# Nanobody variants against a Solirubrobacter methyltransferase family protein

The target was a methyltransferase family protein from Solirubrobacter.

Target sequence: MTAIAALPADALYGRLLASAAQHLDGSGPAPRARIRGADGVSAELPLDRWLAPADATDDAILADVQAPVLDMGCGPGRHLARLRELGKHGLGVDLSPVAVAFARERGATAISGSLWDEVPGRYRTILLLDGNIGIGGAPVLLLKRAVELLAPDGVIVVETDAAGVPTRRVRVRIEAPDMVSEWFRWARVGADDAALIAGRAGLRVRDRRELSGRTFVTLGRRP

Starting nanobody, numbered sequentially along the chain: QVQLVESGGALVQPGGSLRLSCAASGRTNPILMVRWYRQAPGKEREWVAYIFFSVSYILYEDSVKGRFTISRDDARNTVYLQMNSLKPEDTAVYYCAALAYISGAFRFYWGQGTQVTVSS

Modelled complex:
Amino acid sequence: MTAIAALPADALYGRLLASAAQHLDGSGPAPRARIRGADGVSAELPLDRWLAPADATDDAILADVQAPVLDMGCGPGRHLARLRELGKHGLGVDLSPVAVAFARERGATAISGSLWDEVPGRYRTILLLDGNIGIGGAPVLLLKRAVELLAPDGVIVVETDAAGVPTRRVRVRIEAPDMVSEWFRWARVGADDAALIAGRAGLRVRDRRELSGRTFVTLGRRP
Amino acid sequence: QVQLVESGGALVQPGGSLRLSCAASGRTNPILMVRWYRQAPGKEREWVAYIFFSVSYILYEDSVKGRFTISRDDARNTVYLQMNSLKPEDTAVYYCAALAYISGAFRFYWGQGTQVTVSS
Repeated sequence: MTAIAALPADALYGRLLASAAQHLDGSGPAPRARIRGADGVSAELPLDRWLAPADATDDAILADVQAPVLDMGCGPGRHLARLRELGKHGLGVDLSPVAVAFARERGATAISGSLWDEVPGRYRTILLLDGNIGIGGAPVLLLKRAVELLAPDGVIVVETDAAGVPTRRVRVRIEAPDMVSEWFRWARVGADDAALIAGRAGLRVRDRRELSGRTFVTLGRRP
Repeated sequence: QVQLVESGGALVQPGGSLRLSCAASGRTNPILMVRWYRQAPGKEREWVAYIFFSVSYILYEDSVKGRFTISRDDARNTVYLQMNSLKPEDTAVYYCAALAYISGAFRFYWGQGTQVTVSS
């Protein structure tokens, strides 16, 4: 029995976005993709939601932010498309060239590459939504990177897991029926740990909102 | 509506080459991506190659990598699939599909297919 070859995560993610778009159009089967932790925990990858328009919870968060906005890990541009409709200038960054292609087609400004490489400009709002605080498995380092891109009066809006959910680093991969990604580092960050993690990056929690079962924390620089 | 027409399918000997074309006409909406599929008798449709236009990104299925090359001619609004070192297992109907973003939705358009047969 030949083992399934692993793909880079951004390559598999891109293939799955194209398949999800085909499914939403009615011309193909739903991709059955999951994200699996090395600890055995798995969850469905919400590709359809990422290709859909921003929902009412997204609107509530995005209506209150100040441009220019940076969306770290923008994916196929759901939030950026909505920001554009609201007249708010934004830039997206994502490792997946395919995700960036989807975002650009929705009218977003986006670049493909690592958020650790050169990113132009300074931002009054930086978004880490849809669990993106977990990118790279190092939330404190990611927040320090965001601070480097943050305007003096800027804030970082972070979507965390709910209170009571433990913060943990995990290795994860994307799994589909006939393809898997290489393992990559991720973190789940619970709301109870937001102040500690923010403090280690020179930030403080300014606000916390619970909207439709989702938790959002606004971080600003310490005085 | 976008109309897609594949051409170039033929009977060829093992080791031979063919070039398939996927010509798009109709609406002027930008095409985000073109994907080649194939379907052999009694088998499920499988993807072969993708090309994404705005980011110059190309992917190949493992069994065709190094043998097949996807390219485009923007002046003719056409995507090509150059197939070299053909094998009997490449025998299939080859389809192209295009993805466009129209009126706030991602939509796929399909061609009718072109038959490729590899046998001695």

Nothing was measured: all structures and effects on binding are computed predictions.

## Round 1: Positions 32 and 107

The binder was mutated from L to F at position 32 in CDR1 and from R to K at position 107 in CDR3, and predicted binding was improved. F32 lay against target A101, F102 and E105, as the leucine had, while K107 formed a salt bridge with target D25, which the arginine had only grazed. Either the broader ring or the charge pairing could have helped. This variant became the incumbent, the best design so far.

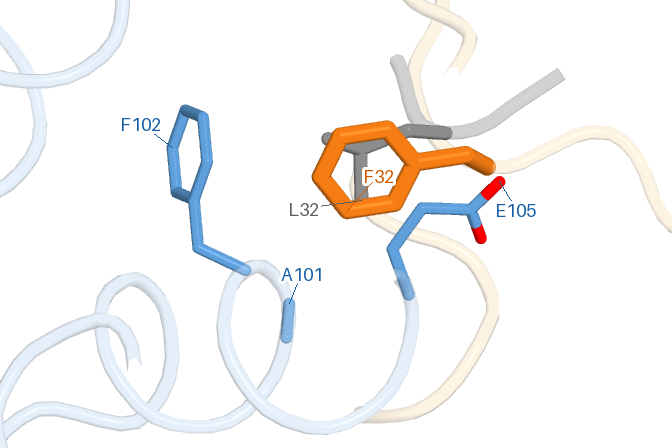
L to F at position 32, with the old side chain in gray, the new one in orange and target A101, F102 and E105 in blue. Each close-up shows one of several predicted models, with close polar atoms joined by dashes; only those that persist from model to model count as bonds in the text.

## Round 2: Positions 32 and 104

Combining F to Y at position 32 with G to F at position 104 in CDR3 ranked far worse. In the incumbent, F32 met target A101, F102 and E105, and G104 skimmed target P53. The variant could not be placed reliably, leaving it unclear whether the added hydroxyl or the replacement of a flexible glycine was responsible.

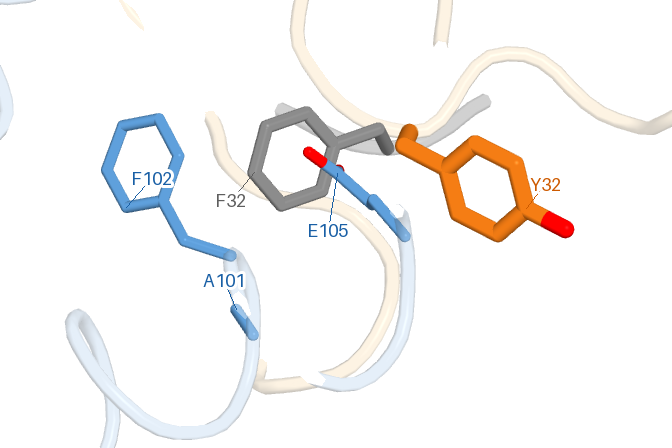
F to Y at position 32, with target A101, F102 and E105.

## Round 3: Position 106

With F to K at position 106 in CDR3, predicted affinity was much lower. The phenylalanine had rested against target L51, F102, E105 and R106, whereas the lysine variant had no dependable binding geometry. A charged, flexible chain was probably a poor substitute for a ring on this partly nonpolar surface.

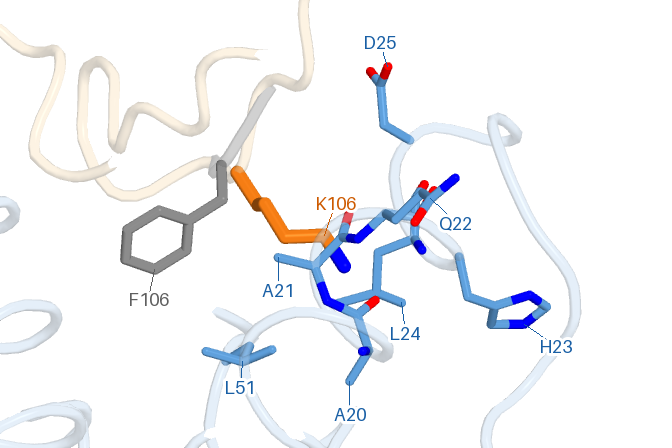
F to K at position 106, overlaid on the earlier design's pose, with target A20 through D25 and L51.

## Round 4: Position 108

The mutation F to H at position 108 in CDR3 came out behind in the prediction. The phenylalanine had touched target A21 and Q22 and made a backbone hydrogen bond with target D25. Histidine still engaged the latter two but gave up A21. Elsewhere, despite some gains, binder S54, V55 and L59 lost contact with target R104, P97 and R15, respectively, so the cost may have been spread across the interface.

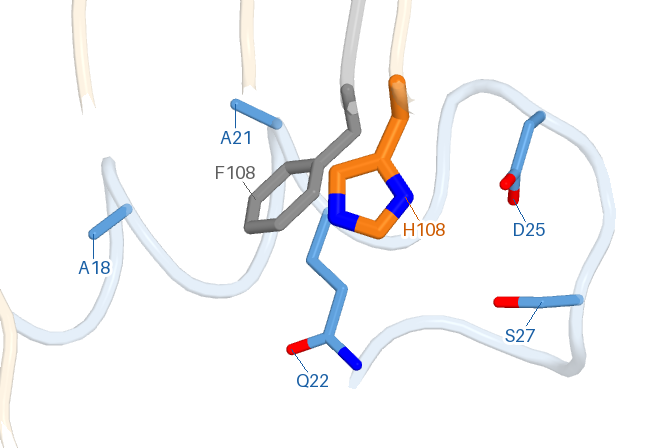
F to H at position 108, with target A21, Q22 and D25.

## Round 5: Position 108

A variant carrying F to V at position 108 was predicted to bind more tightly and became the incumbent. Valine sat against target Q22 and D25 and, like histidine, missed target A21, so that contact appeared dispensable. Binder M33 now reached target A18 and Q22, and binder R35 also leaned on Q22. The smaller side chain may have let CDR1 settle against this helix, outweighing losses that included the hydrogen bond from binder Y37 to target Q22.

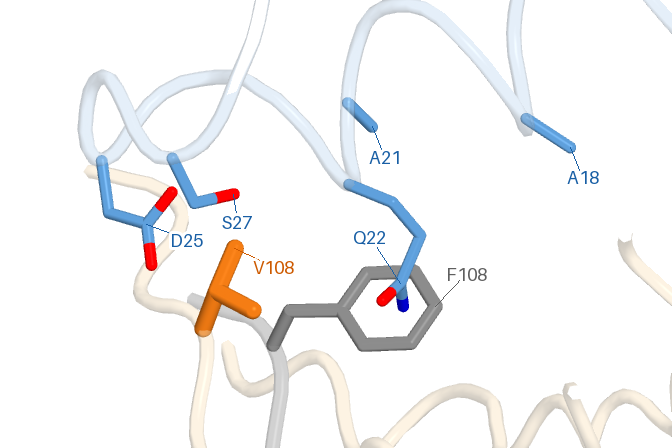
F to V at position 108, with target A18, A21, Q22 and D25.

## Round 6: Position 55

Predicted binding was essentially unchanged by V to E at position 55 in CDR2, and the incumbent stood. Glutamate kept valine's contact with target A101 and added a salt bridge to target R104, but binder Y57 parted from target V98. Surface salt bridges often barely repay the cost of displacing water, which may have applied here.

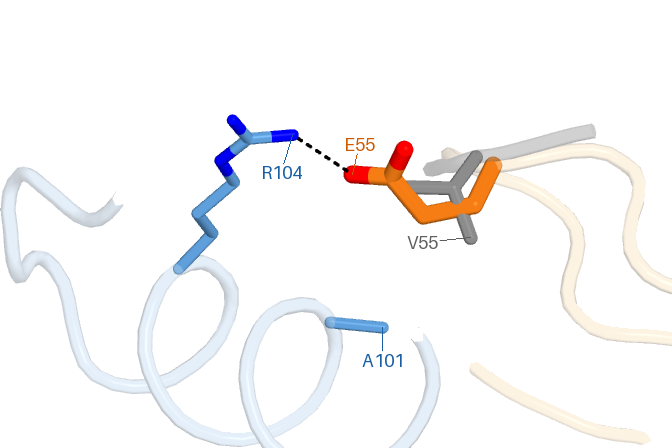
V to E at position 55, with target A101 and R104.

## Round 7: Positions 32 and 33

Together, F to L at position 32 and M to Q at position 33 reduced predicted binding. Leucine retained target E105 but lost A101 and F102, while glutamine made no lasting contact where methionine had met target A18 and Q22. Binder R35 also lost its hydrogen bond to the backbone of target A18. Poorer nonpolar contact from CDR1 was a likely cause, although the two mutations could not be separated.

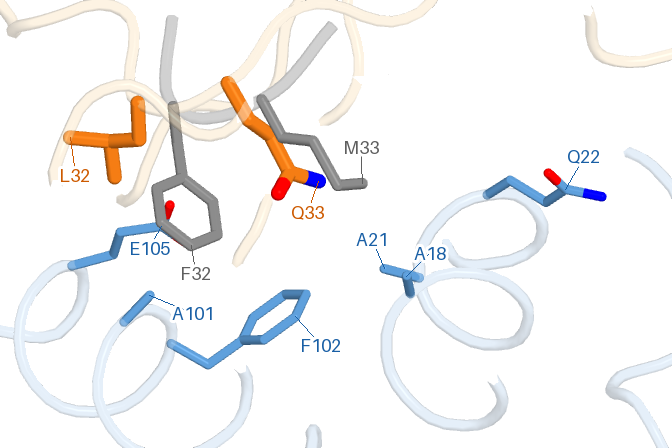
F to L at position 32 and M to Q at position 33, with target A18, Q22, A101, F102 and E105.

## Round 8: Position 57

The mutation Y to W at position 57 in CDR2 ranked about level with the incumbent and was not kept. Both rings covered target P97 and V98, so the larger one apparently found nothing more to engage.

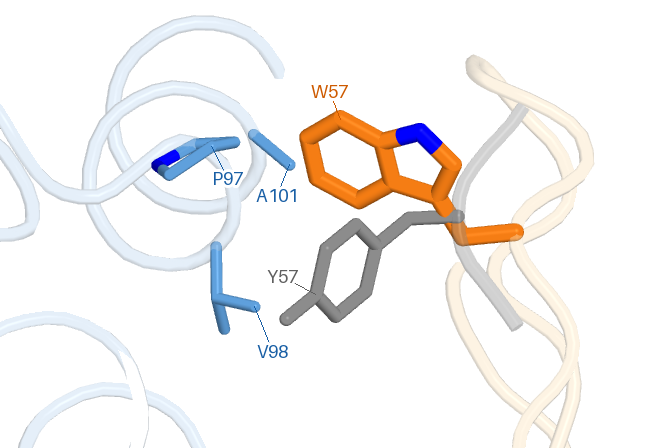
Y to W at position 57, with target P97, V98 and A101.

## Round 9: Position 57

After Y to V at position 57, predicted affinity was about the same, and tyrosine stayed. Valine only brushed target P97 and V98, where the ring had rested, suggesting that this position contributed little.

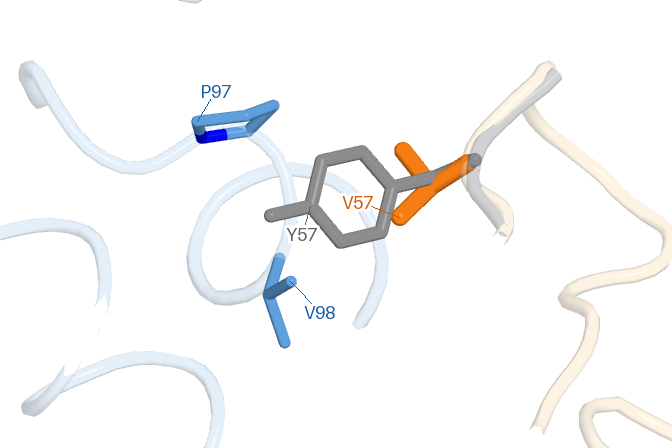
Y to V at position 57, with target P97 and V98.

## Round 10: Position 33

Changing M to E at position 33 greatly reduced predicted binding. Methionine's contacts with target A18 and Q22 disappeared, and glutamate, like glutamine before it, found no stable partner. The site seemed to prefer a nonpolar chain, and a charge at the interface may have carried a further penalty.

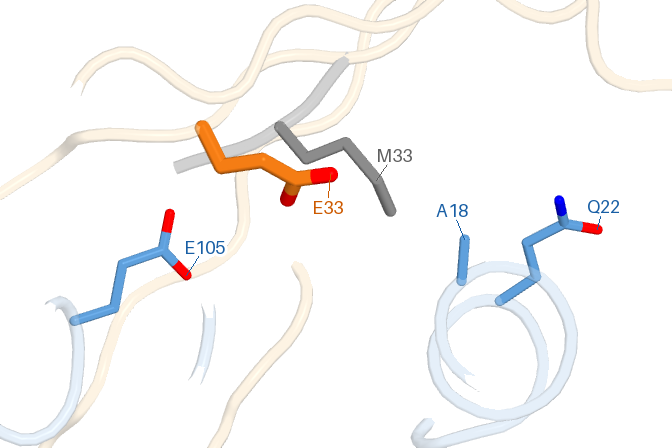
M to E at position 33, with target A18, Q22 and E105.

## Round 11: Positions 32 and 108

With F to L at position 32 and V to I at position 108, the nanobody was predicted to bind far more weakly. This time leucine preserved the contacts with target A101, F102 and E105, while isoleucine kept target Q22 but lost D25. These modest changes did not explain so large a drop, and neither mutation was tested alone.

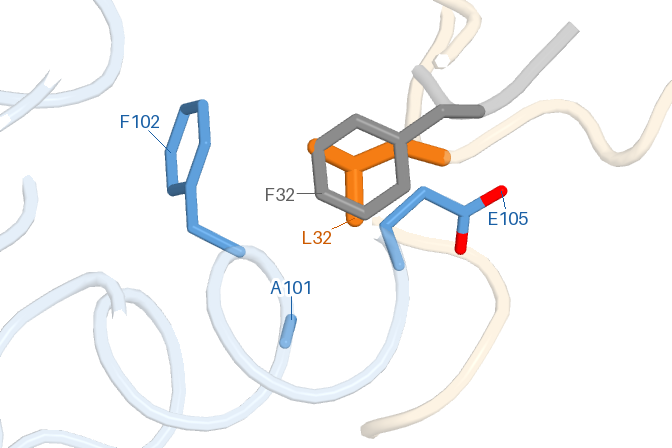
F to L at position 32, with target A101, F102 and E105.

## Round 12: Position 55

The mutation V to I at position 55 came out ahead in the prediction and was carried forward. Both side chains touched target A101. Farther away, binder F106 gained contact with target E105 and binder W110 with target S27, while binder R35 lost its hydrogen bond to the backbone of target A18. The extra carbon may have adjusted how the nanobody sat, but the local contacts offered no clear explanation.

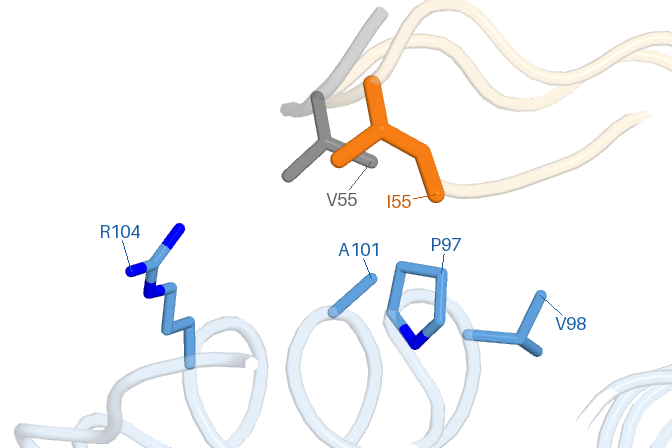
V to I at position 55, with target P97, V98, A101 and R104.

## Round 13: Position 35

Predicted affinity was lower with R to K at position 35 in CDR1. Arginine had lain along target S19 and Q22 and hydrogen-bonded to S19, whereas lysine touched only Q22. Since the charge was conserved, arginine's reach and hydrogen-bonding group probably made the difference.

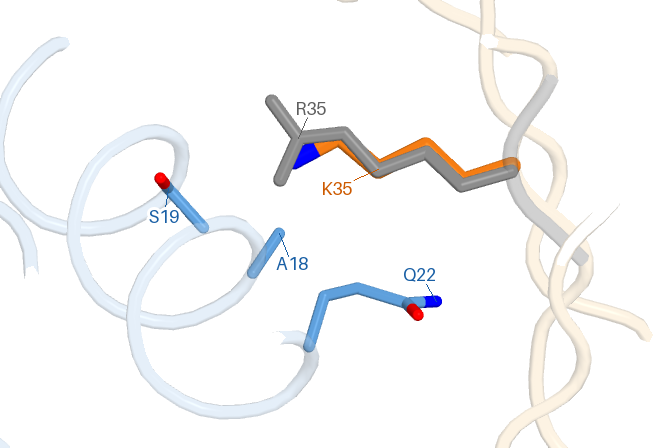
R to K at position 35, with target A18, S19 and Q22.

## Round 14: Positions 52 and 106

Pairing F to I at position 52 in CDR2 with F to W at position 106 ranked far better, and both were kept. Isoleucine retained target V98 but gave up A18 and F102. Tryptophan preserved the contacts with target F102, E105 and R106, reached target L24, and hydrogen-bonded to the backbone of target L51, which a phenylalanine side chain cannot do. Binder Y37, A97 and A98 also engaged target Q22 as binder M33 left it. The new contacts made tryptophan a plausible contributor, but its effect was not isolated.

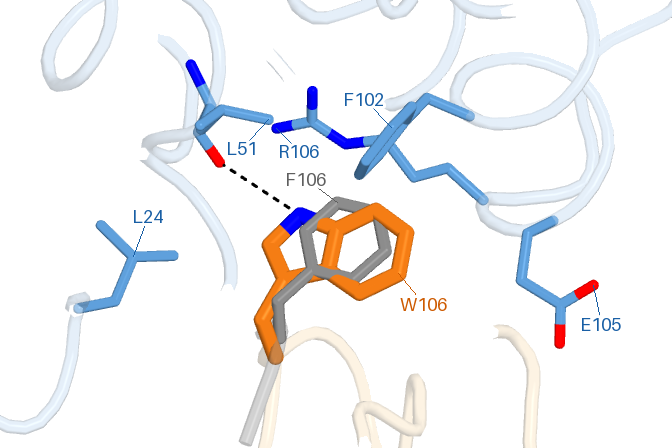
F to W at position 106, with target L24, L51, F102, E105 and R106.

## The best design and what the predictions favored

The round 14 variant was the best overall, ranking far better than the start, with a confidently modelled interface. It carried F32, I52, I55, W106, K107 and V108.

Final sequence: QVQLVESGGALVQPGGSLRLSCAASGRTNPIFMVRWYRQAPGKEREWVAYIIFSISYILYEDSVKGRFTISRDDARNTVYLQMNSLKPEDTAVYYCAALAYISGAWKVYWGQGTQVTVSS

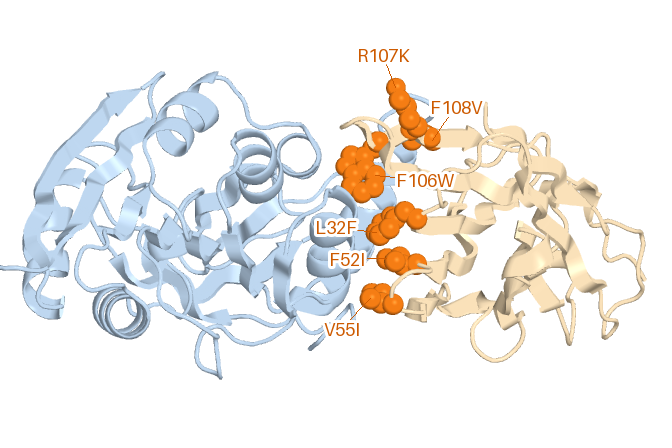
The final complex, with the target in pale blue, the binder in pale orange and side chains that differ from the start as orange spheres.

The predictions favored a largely nonpolar binder surface spanning two target helices, one around A18 and Q22 and the other running from P97 to R106. On the binder, single mutations supported a ring over lysine at 106, methionine at 33, arginine at 35, isoleucine at 55 and a compact valine at 108. F32, I52, W106 and K107 were favored only within paired mutations, while position 57 tolerated both larger and smaller side chains.

The substitutions to avoid, by these predictions, were glutamate at 33, lysine at 35 or 106, and histidine at 108. Every variant that replaced binder F32 also ranked worse, although each carried a second mutation.